# Mutational analysis of a minibinder against a Ferroglobus DUF35 protein

The target was a DUF35 domain-containing protein from Ferroglobus.

Target sequence: MKIMEVPPRYPNFEQTAIKKFWDSLKEKKLLATKCSECGKIEFPPKIVCTSCYSDKMEWTELPKRGRIYSFTEMHVVPTGFKPPLTVAVVELENGVRLFSYVVNARFEELNVGDEVEIDFQEINWYDYKKHPYFVFRKI

Starting minibinder sequence: QARRLRRFELFILLPDSPEPVIVEIESDEPDVSVEVGGQTFHLEPEYEDDYVKAKARDADGEVYANMRQPLDASQ

Co-folded model of the target and the binder:
Amino acid sequence: MKIMEVPPRYPNFEQTAIKKFWDSLKEKKLLATKCSECGKIEFPPKIVCTSCYSDKMEWTELPKRGRIYSFTEMHVVPTGFKPPLTVAVVELENGVRLFSYVVNARFEELNVGDEVEIDFQEINWYDYKKHPYFVFRKI
Amino acid sequence: QARRLRRFELFILLPDSPEPVIVEIESDEPDVSVEVGGQTFHLEPEYEDDYVKAKARDADGEVYANMRQPLDASQ
Repeated sequence: MKIMEVPPRYPNFEQTAIKKFWDSLKEKKLLATKCSECGKIEFPPKIVCTSCYSDKMEWTELPKRGRIYSFTEMHVVPTGFKPPLTVAVVELENGVRLFSYVVNARFEELNVGDEVEIDFQEINWYDYKKHPYFVFRKI
Repeated sequence: QARRLRRFELFILLPDSPEPVIVEIESDEPDVSVEVGGQTFHLEPEYEDDYVKAKARDADGEVYANMRQPLDASQ
């Protein structure tokens, strides 16, 4: 019996249509794509607009401030993470919602509407491959 | 008392993925069961004026996740 050589749940940082997104995280830039035809902002970045189906997508940098919309304390977590893990949906100043980890506050210290800033740190994806990703820090 | 459907989003991580599963829940019941990734979760949402609190329990009754979220402002 053969164990799969590539873990099924880690991102392919190099062979992807959105390689620029992954590379820009190394420079502490969080990118999305914006449709030049209808103005929809896509996150995760997409090379085709999901609203008008245009392929005229341009890279745009997201705001780095937002407010907690929803937050969850996970007691069962993916490989490479230590429970409990606090995660949040954050609404940025431009209305885009992001999902990631809150790194500097426990669940009990958070409230809906708390201001956060985006920071960047190495994530150990399934104990397989490290790559920078965005995280939230409560202000 | 008029029954009013409430909408909120359960977001959780499954053990085999670092990406979230987001489940939109719309219910007027005191209990909600959802199936996510072949696993059933049971919730007893507590609705306040402006927010919902919910613990998601697995089939064995163990707390899997504990969530706080505003009620959808578009409601």

However plausible they may seem, all structures and binding effects described here were computed rather than measured.

(1) Bearing Phe11Tyr+Pro15Phe, the binder was predicted to bind less strongly than the starting design, which remained the current lead. Phe11, in the binder's first strand, had made a backbone hydrogen bond to target Thr72 and rested against Val89 and Phe99, while Pro15, in a loop, had touched target Val76. The variant could not be placed reliably, and neither mutation could be singled out.

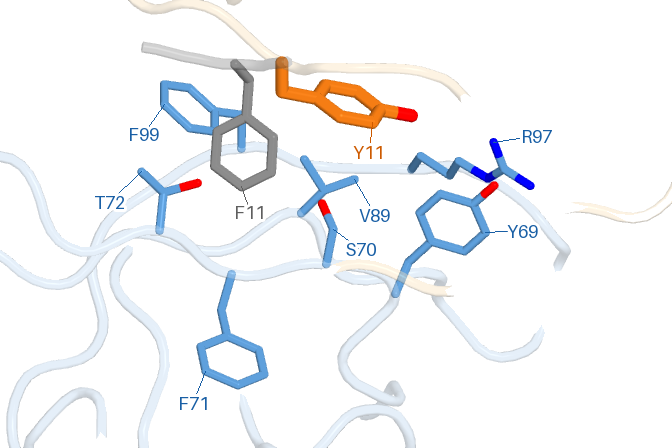
Phe11Tyr near target Thr72, Val89 and Phe99, with the old side chain in gray, the new one in orange and target residues in blue. Here and below, any dashes link polar atoms that lie close in one sampled model; the text follows the consensus of the predictions, so the two can differ.

(2) When Arg68Leu was present, the binder's predicted hold loosened. Arg68, in the binder's sixth strand, had paired its backbone with target Phe71, made a backbone hydrogen bond to Ser70 and lain against Phe71 and Phe107. Leucine kept only the Phe71 interactions, and binder Gln69 also lost its hydrogen bond to Ser70. The shorter side chain probably could not reach Phe107.

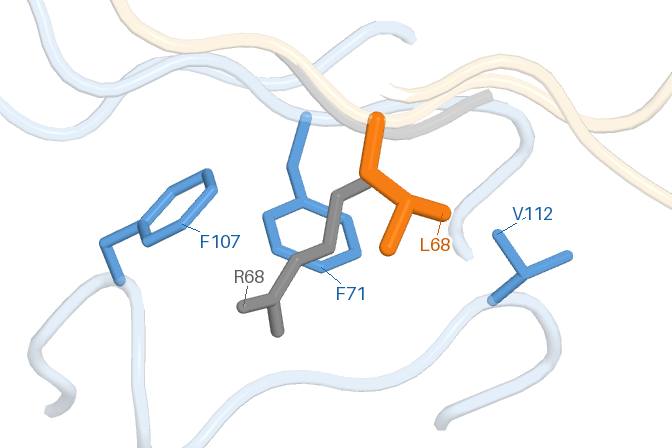
Arg68Leu beside target Phe71, Phe107 and Val112.

(3) With Glu9Arg, the binder was expected to hold the target less firmly. Glu9, in the first strand, had only grazed target Tyr69 and Arg97. A positive charge near Arg97 may have been repelled, but no dependable arrangement of the complex emerged to support this.

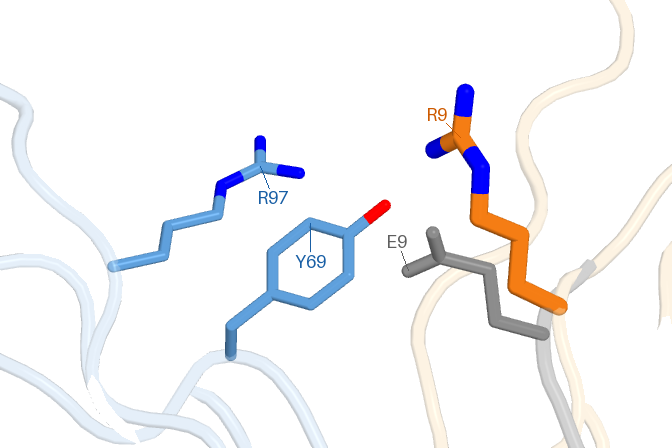
Glu9Arg near target Tyr69 and Arg97.

(4) As a result of Pro20Trp+Asn66Met, predicted affinity fell. In a binder loop, tryptophan extended the proline's contact with target Phe99 to Val6 and Met74. In the sixth strand, methionine kept the asparagine's backbone pairing with target Glu73 and its contact with Phe107. However, binder Leu13 left Phe99, and the backbone hydrogen bonds from binder Asp16 to Tyr126 and Arg68 to Ser70 disappeared. The bulky indole may have displaced its neighbours, although it was not tested alone.

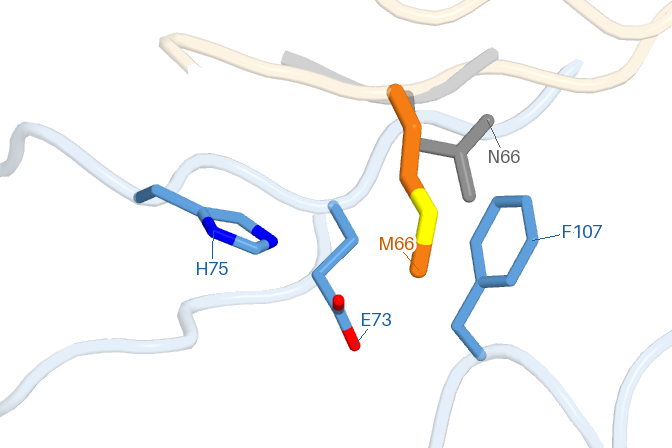
Asn66Met beside target Glu73, His75 and Phe107.

(5) The binder bearing Ser17Ile+Pro70Leu fell far short of the current lead in predicted binding. Ser17, in a loop, had made a backbone hydrogen bond to target Tyr126, and Pro70, in the sixth strand, had sat against target Tyr69 and Val112. The variant's position on the target was uncertain, so the loss could not be traced to either site.

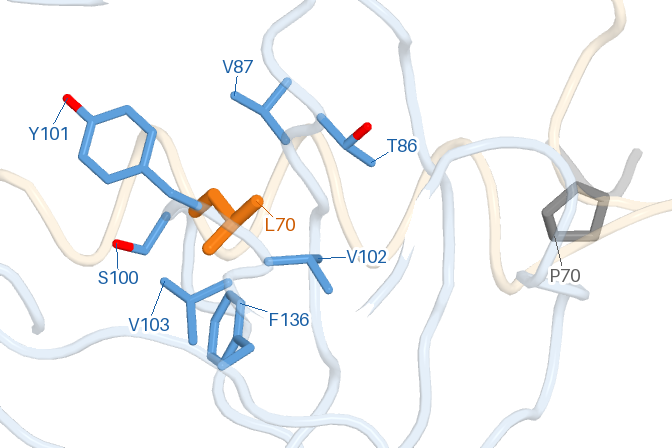
Pro70Leu, with the variant laid onto the earlier design's pose and target residues including Val87, Tyr101 and Phe136 drawn.

(6) Relative to the current lead, Asn66Arg strengthened the modelled association. Arginine preserved the backbone pairing with target Glu73 and the Phe107 contact, while also lying along Glu73 and forming salt bridges with Glu73 and Glu108. A long, positively charged side chain appeared to suit this acidic patch, outweighing the loss of binder Asp16's backbone hydrogen bond to Tyr126. This variant became the current lead.

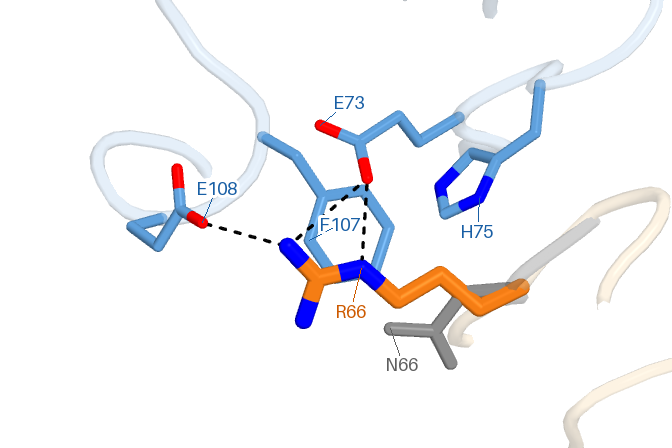
Asn66Arg among target Glu73, His75, Phe107 and Glu108.

(7) Bearing Arg68Asn+Gln75Asn, the binder was predicted to bind far less strongly. Arg68 had engaged target Ser70, Phe71 and Phe107, whereas Gln75, the binder's last residue, had made no lasting contact. That made position 68 the likelier cause, though the variant yielded no trustworthy model of the complex.

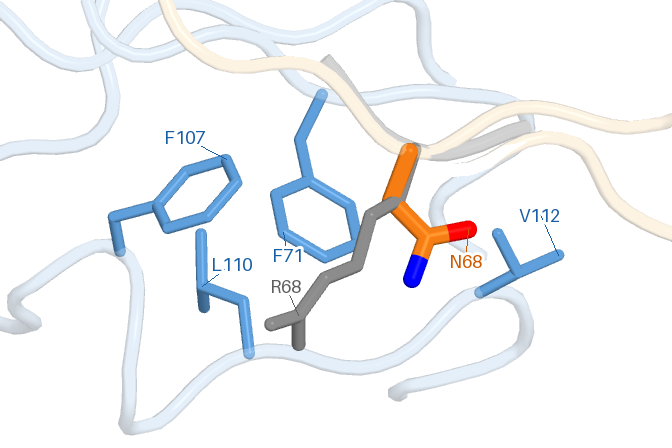
Arg68Asn near target Phe71, Phe107, Leu110 and Val112.

(8) When Phe11Tyr alone was introduced, the predicted hold loosened. Tyrosine still touched target Val89 but lacked the backbone hydrogen bond to Thr72, and neighbouring binder Ile12 lost contact with Met74. The added hydroxyl may have been hard to accommodate in this largely nonpolar site, shifting the first strand.

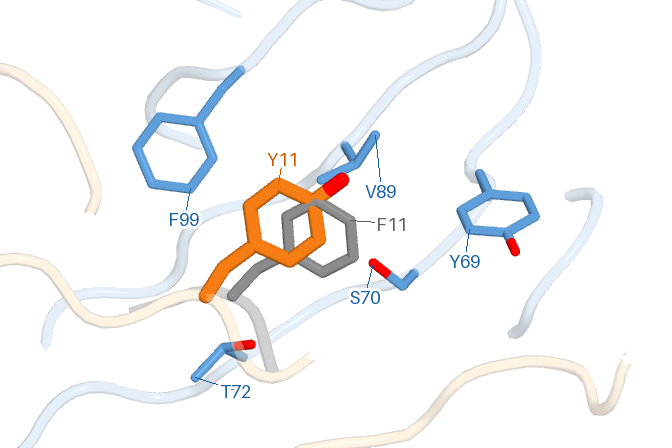
Phe11Tyr near target Thr72, Val89 and Phe99.

(9) With Tyr64Val, the binder held the target much less firmly in the prediction. Tyr64, in the sixth strand, had lain across target Met74 and Val76 and formed backbone hydrogen bonds with His75 and Val76. The variant could not be positioned with confidence, but a small branched side chain would be expected to cover much less of this surface than an aromatic ring.

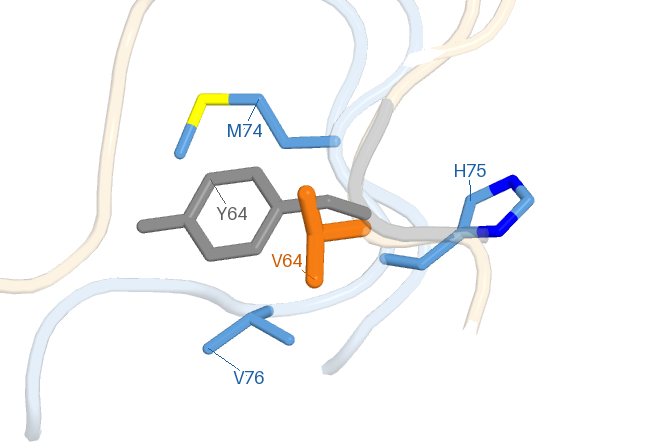
Tyr64Val beside target Met74, His75 and Val76.

(10) As a result of Arg68Asn alone, much of the predicted affinity was lost. Asparagine retained the Phe71 interactions but neither the backbone hydrogen bond to target Ser70 nor the Phe107 contact. Binder Pro70 now touched Ser70, yet the hydrogen bonds from binder Phe11 to Thr72 and Gln69 to Ser70 vanished. In this background, arginine seemed to support interactions well beyond its own.

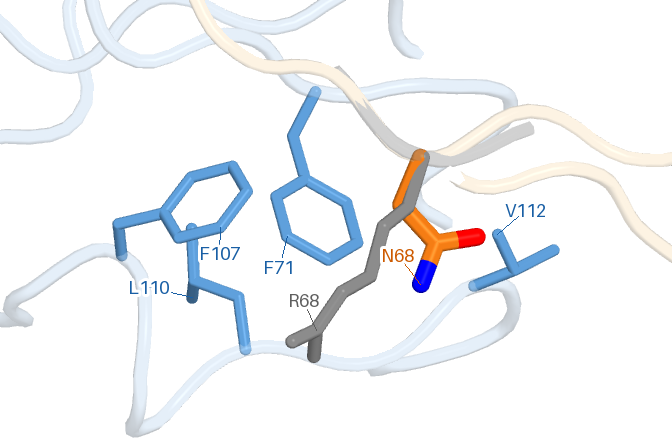
Arg68Asn with target Phe71, Phe107, Leu110 and Val112.

(11) The binder bearing Arg68Leu, now alongside Arg66, was predicted to underperform the current lead. Leucine again kept the Phe71 interactions and gave up those with target Ser70 and Phe107. Binder Phe11 and Tyr64 lost backbone hydrogen bonds to Thr72 and Val76, respectively, and Ile12 left Met74. The penalty was milder than with asparagine, perhaps because leucine better suited the nonpolar surroundings.

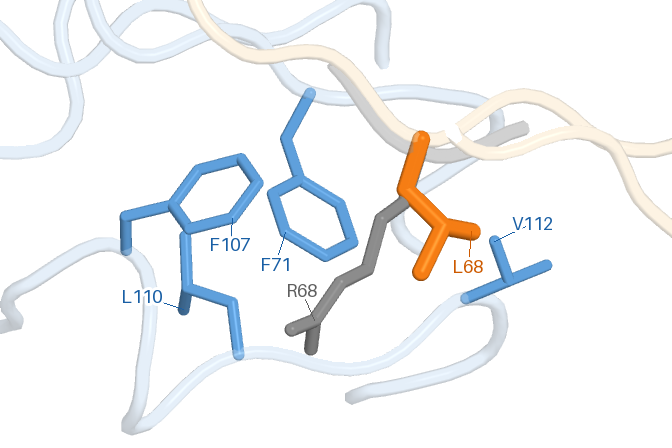
Arg68Leu with target Phe71, Phe107, Leu110 and Val112.

(12) Relative to the current lead, Met67Ala+Gln69Ala strengthened the predicted association. In the sixth strand, Ala67 kept the methionine's contact with target Thr72, whereas Ala69 only brushed Ser70, to which glutamine had been hydrogen bonded. Binder Ser17 gained contact with target Arg9, but Arg68 lost its backbone hydrogen bond to Ser70 and Pro70 left Val112. These contacts did not explain the gain; smaller, less flexible side chains may have let the strand settle more easily. Neither mutation was isolated, and both were carried into the new lead.

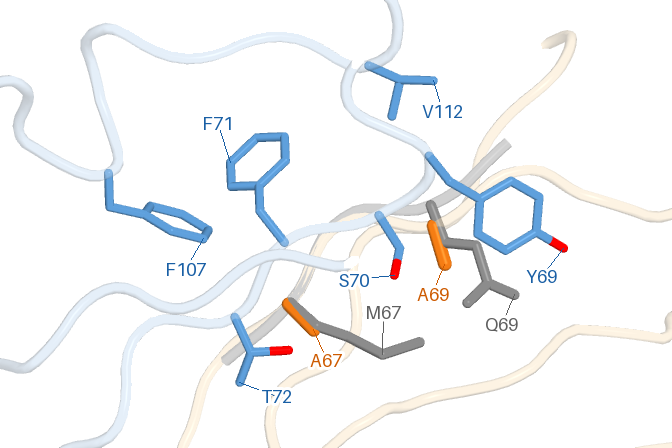
Met67Ala+Gln69Ala along target Tyr69, Ser70, Phe71 and Thr72.

(13) Bearing Glu9Asp+Arg68Tyr, the binder was predicted to bind with roughly unchanged strength, and the current lead was retained. Aspartate gave up the glutamate's marginal contacts with target Tyr69 and Arg97. Tyrosine kept the Phe71 interactions, by now the only steady ones made by Arg68, and also reached Val112. Binder Asp16 gained a backbone hydrogen bond to target Arg9. The mutations may each have been neutral or may have offset one another.

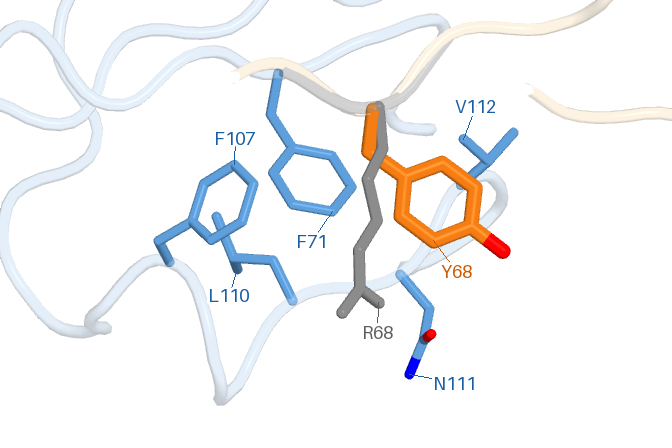
Arg68Tyr near target Phe71, Phe107 and Val112.

(14) When Tyr64Val was introduced into the alanine-bearing lead, the predicted hold loosened sharply. Valine kept the backbone pairing with target His75 and touched Val76, but lost the Met74 contact and the backbone bond to Val76. Binder Ile12 also left Met74, Phe11 lost its hydrogen bond to Thr72, and Ser17 left target Arg9. As in variant 9, the ring appeared important, possibly because it helped seat both binder strands around Met74.

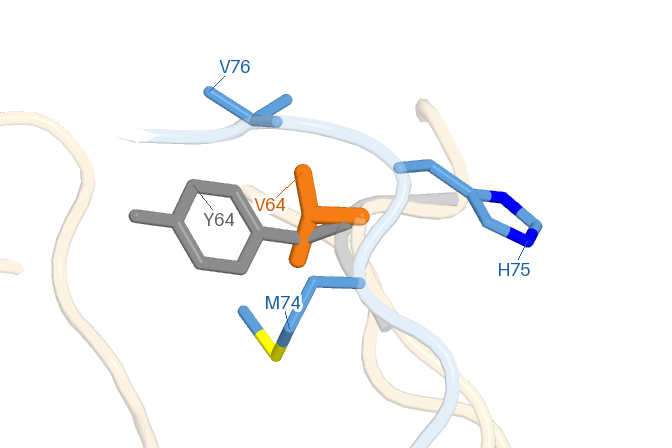
Tyr64Val against target Met74, His75 and Val76.

(15) With Leu13Tyr, the binder was expected to hold the target far less firmly. Tyrosine touched the same target residues as the loop leucine had: Met74, Pro78 and Phe99. Although binder Pro15 gained contact with Val76, Ile12 parted from Met74, Ser17 from target Arg9, and Pro18 from Trp125. The larger, more polar side chain probably fitted this hydrophobic site poorly and displaced the surrounding loop.

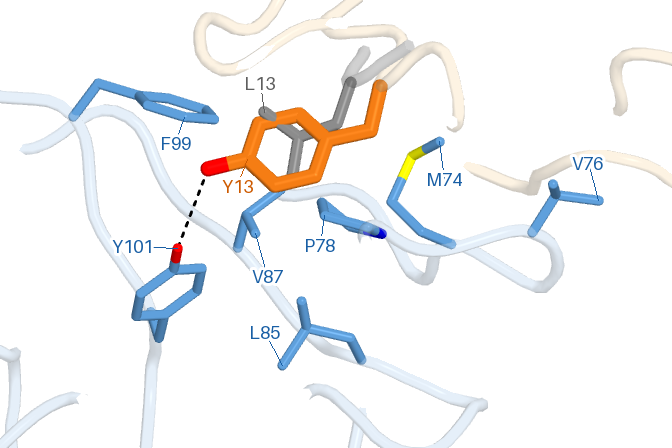
Leu13Tyr among target Met74, Pro78 and Phe99.

(16) As a result of Arg68Asn in the alanine-bearing lead, predicted affinity was neither appreciably gained nor lost, and Arg68 was kept. Both residues paired with and lay against target Phe71. Elsewhere, binder Pro15 gained contact with Val76 and Ser17 lost it with target Arg9. The contrast with variant 10 suggested that arginine mattered while it also engaged Ser70 and Phe107, which it no longer did here.

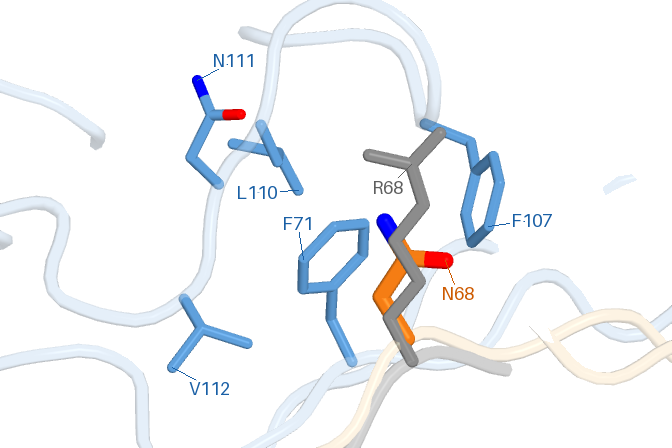
Arg68Asn alongside target Phe71, Phe107, Asn111 and Val112.

(17) The binder bearing Pro70Arg underperformed the current lead in predicted binding. Arginine kept the contact with target Tyr69 and added a backbone hydrogen bond to it, while binder Ser17 left target Arg9. The contacts gave no clear reason for the decline, although proline's rigidity may have helped to fix this end of the strand.

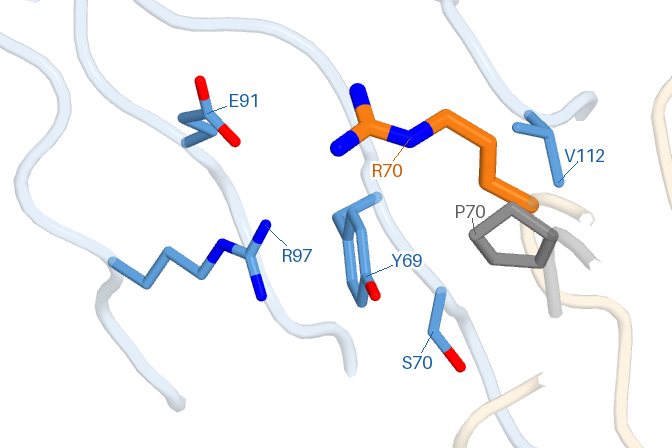
Pro70Arg near target Tyr69, Ser70, Glu91 and Arg97.

(18) Relative to the current lead, Phe11Ala strengthened the computed association. Alanine preserved the backbone hydrogen bond to target Thr72 and the Phe99 contact, while giving up Val89. Together with the penalty for tyrosine, this suggested a crowded site where backbone placement mattered more than side-chain bulk. The mutation was carried forward.

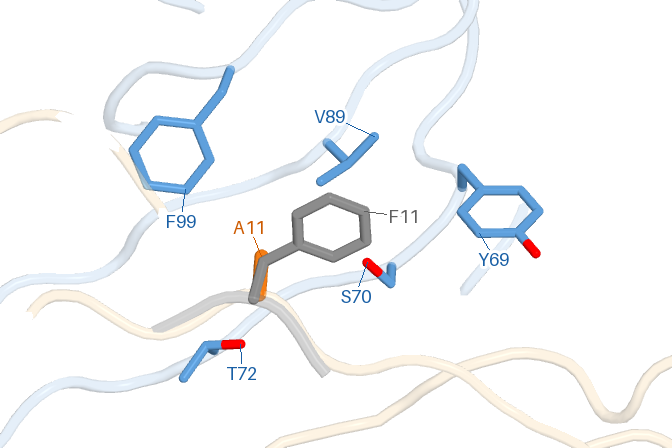
Phe11Ala near target Thr72, Val89 and Phe99.

Variant 18 was the best design overall. It combined Phe11Ala+Asn66Arg+Met67Ala+Gln69Ala, had a confidently modelled interface, and was predicted to bind far better than the starting design.

Final minibinder sequence: QARRLRRFELAILLPDSPEPVIVEIESDEPDVSVEVGGQTFHLEPEYEDDYVKAKARDADGEVYARARAPLDASQ

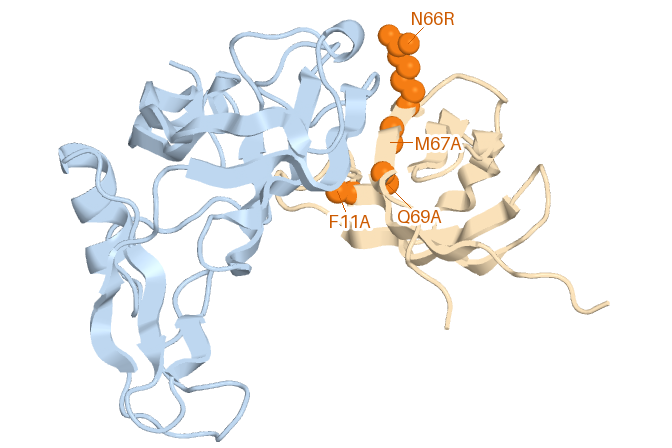
The whole final complex, with the target in pale blue, the binder in pale orange and the side chains that differ from the start as orange spheres.

Taken together, the predictions favored a binder whose sixth strand paired with the target backbone at Phe71, Glu73 and His75. Along that strand, they favored the aromatic Tyr64 over target Met74 and Val76, a positively charged Arg66 between Glu73 and Glu108, alanines at 67 and 69 as a pair, and Pro70 against Tyr69. Arginine was never bettered at binder position 68, although asparagine was tolerated once the flanking alanines were present.

On the other side of the interface, the predictions favored a small residue at binder position 11 that kept the backbone hydrogen bond to target Thr72, and an aliphatic Leu13 among Met74, Pro78 and Phe99. Binder Ile12 against Met74 and loop residues 16 to 18 against Trp125 and Tyr126 completed this surface, though none was varied alone. The predictions disfavored tyrosine at binder position 11 or 13, valine at 64, arginine at 9 or 70, and shortening Arg68 while it still reached target Phe107.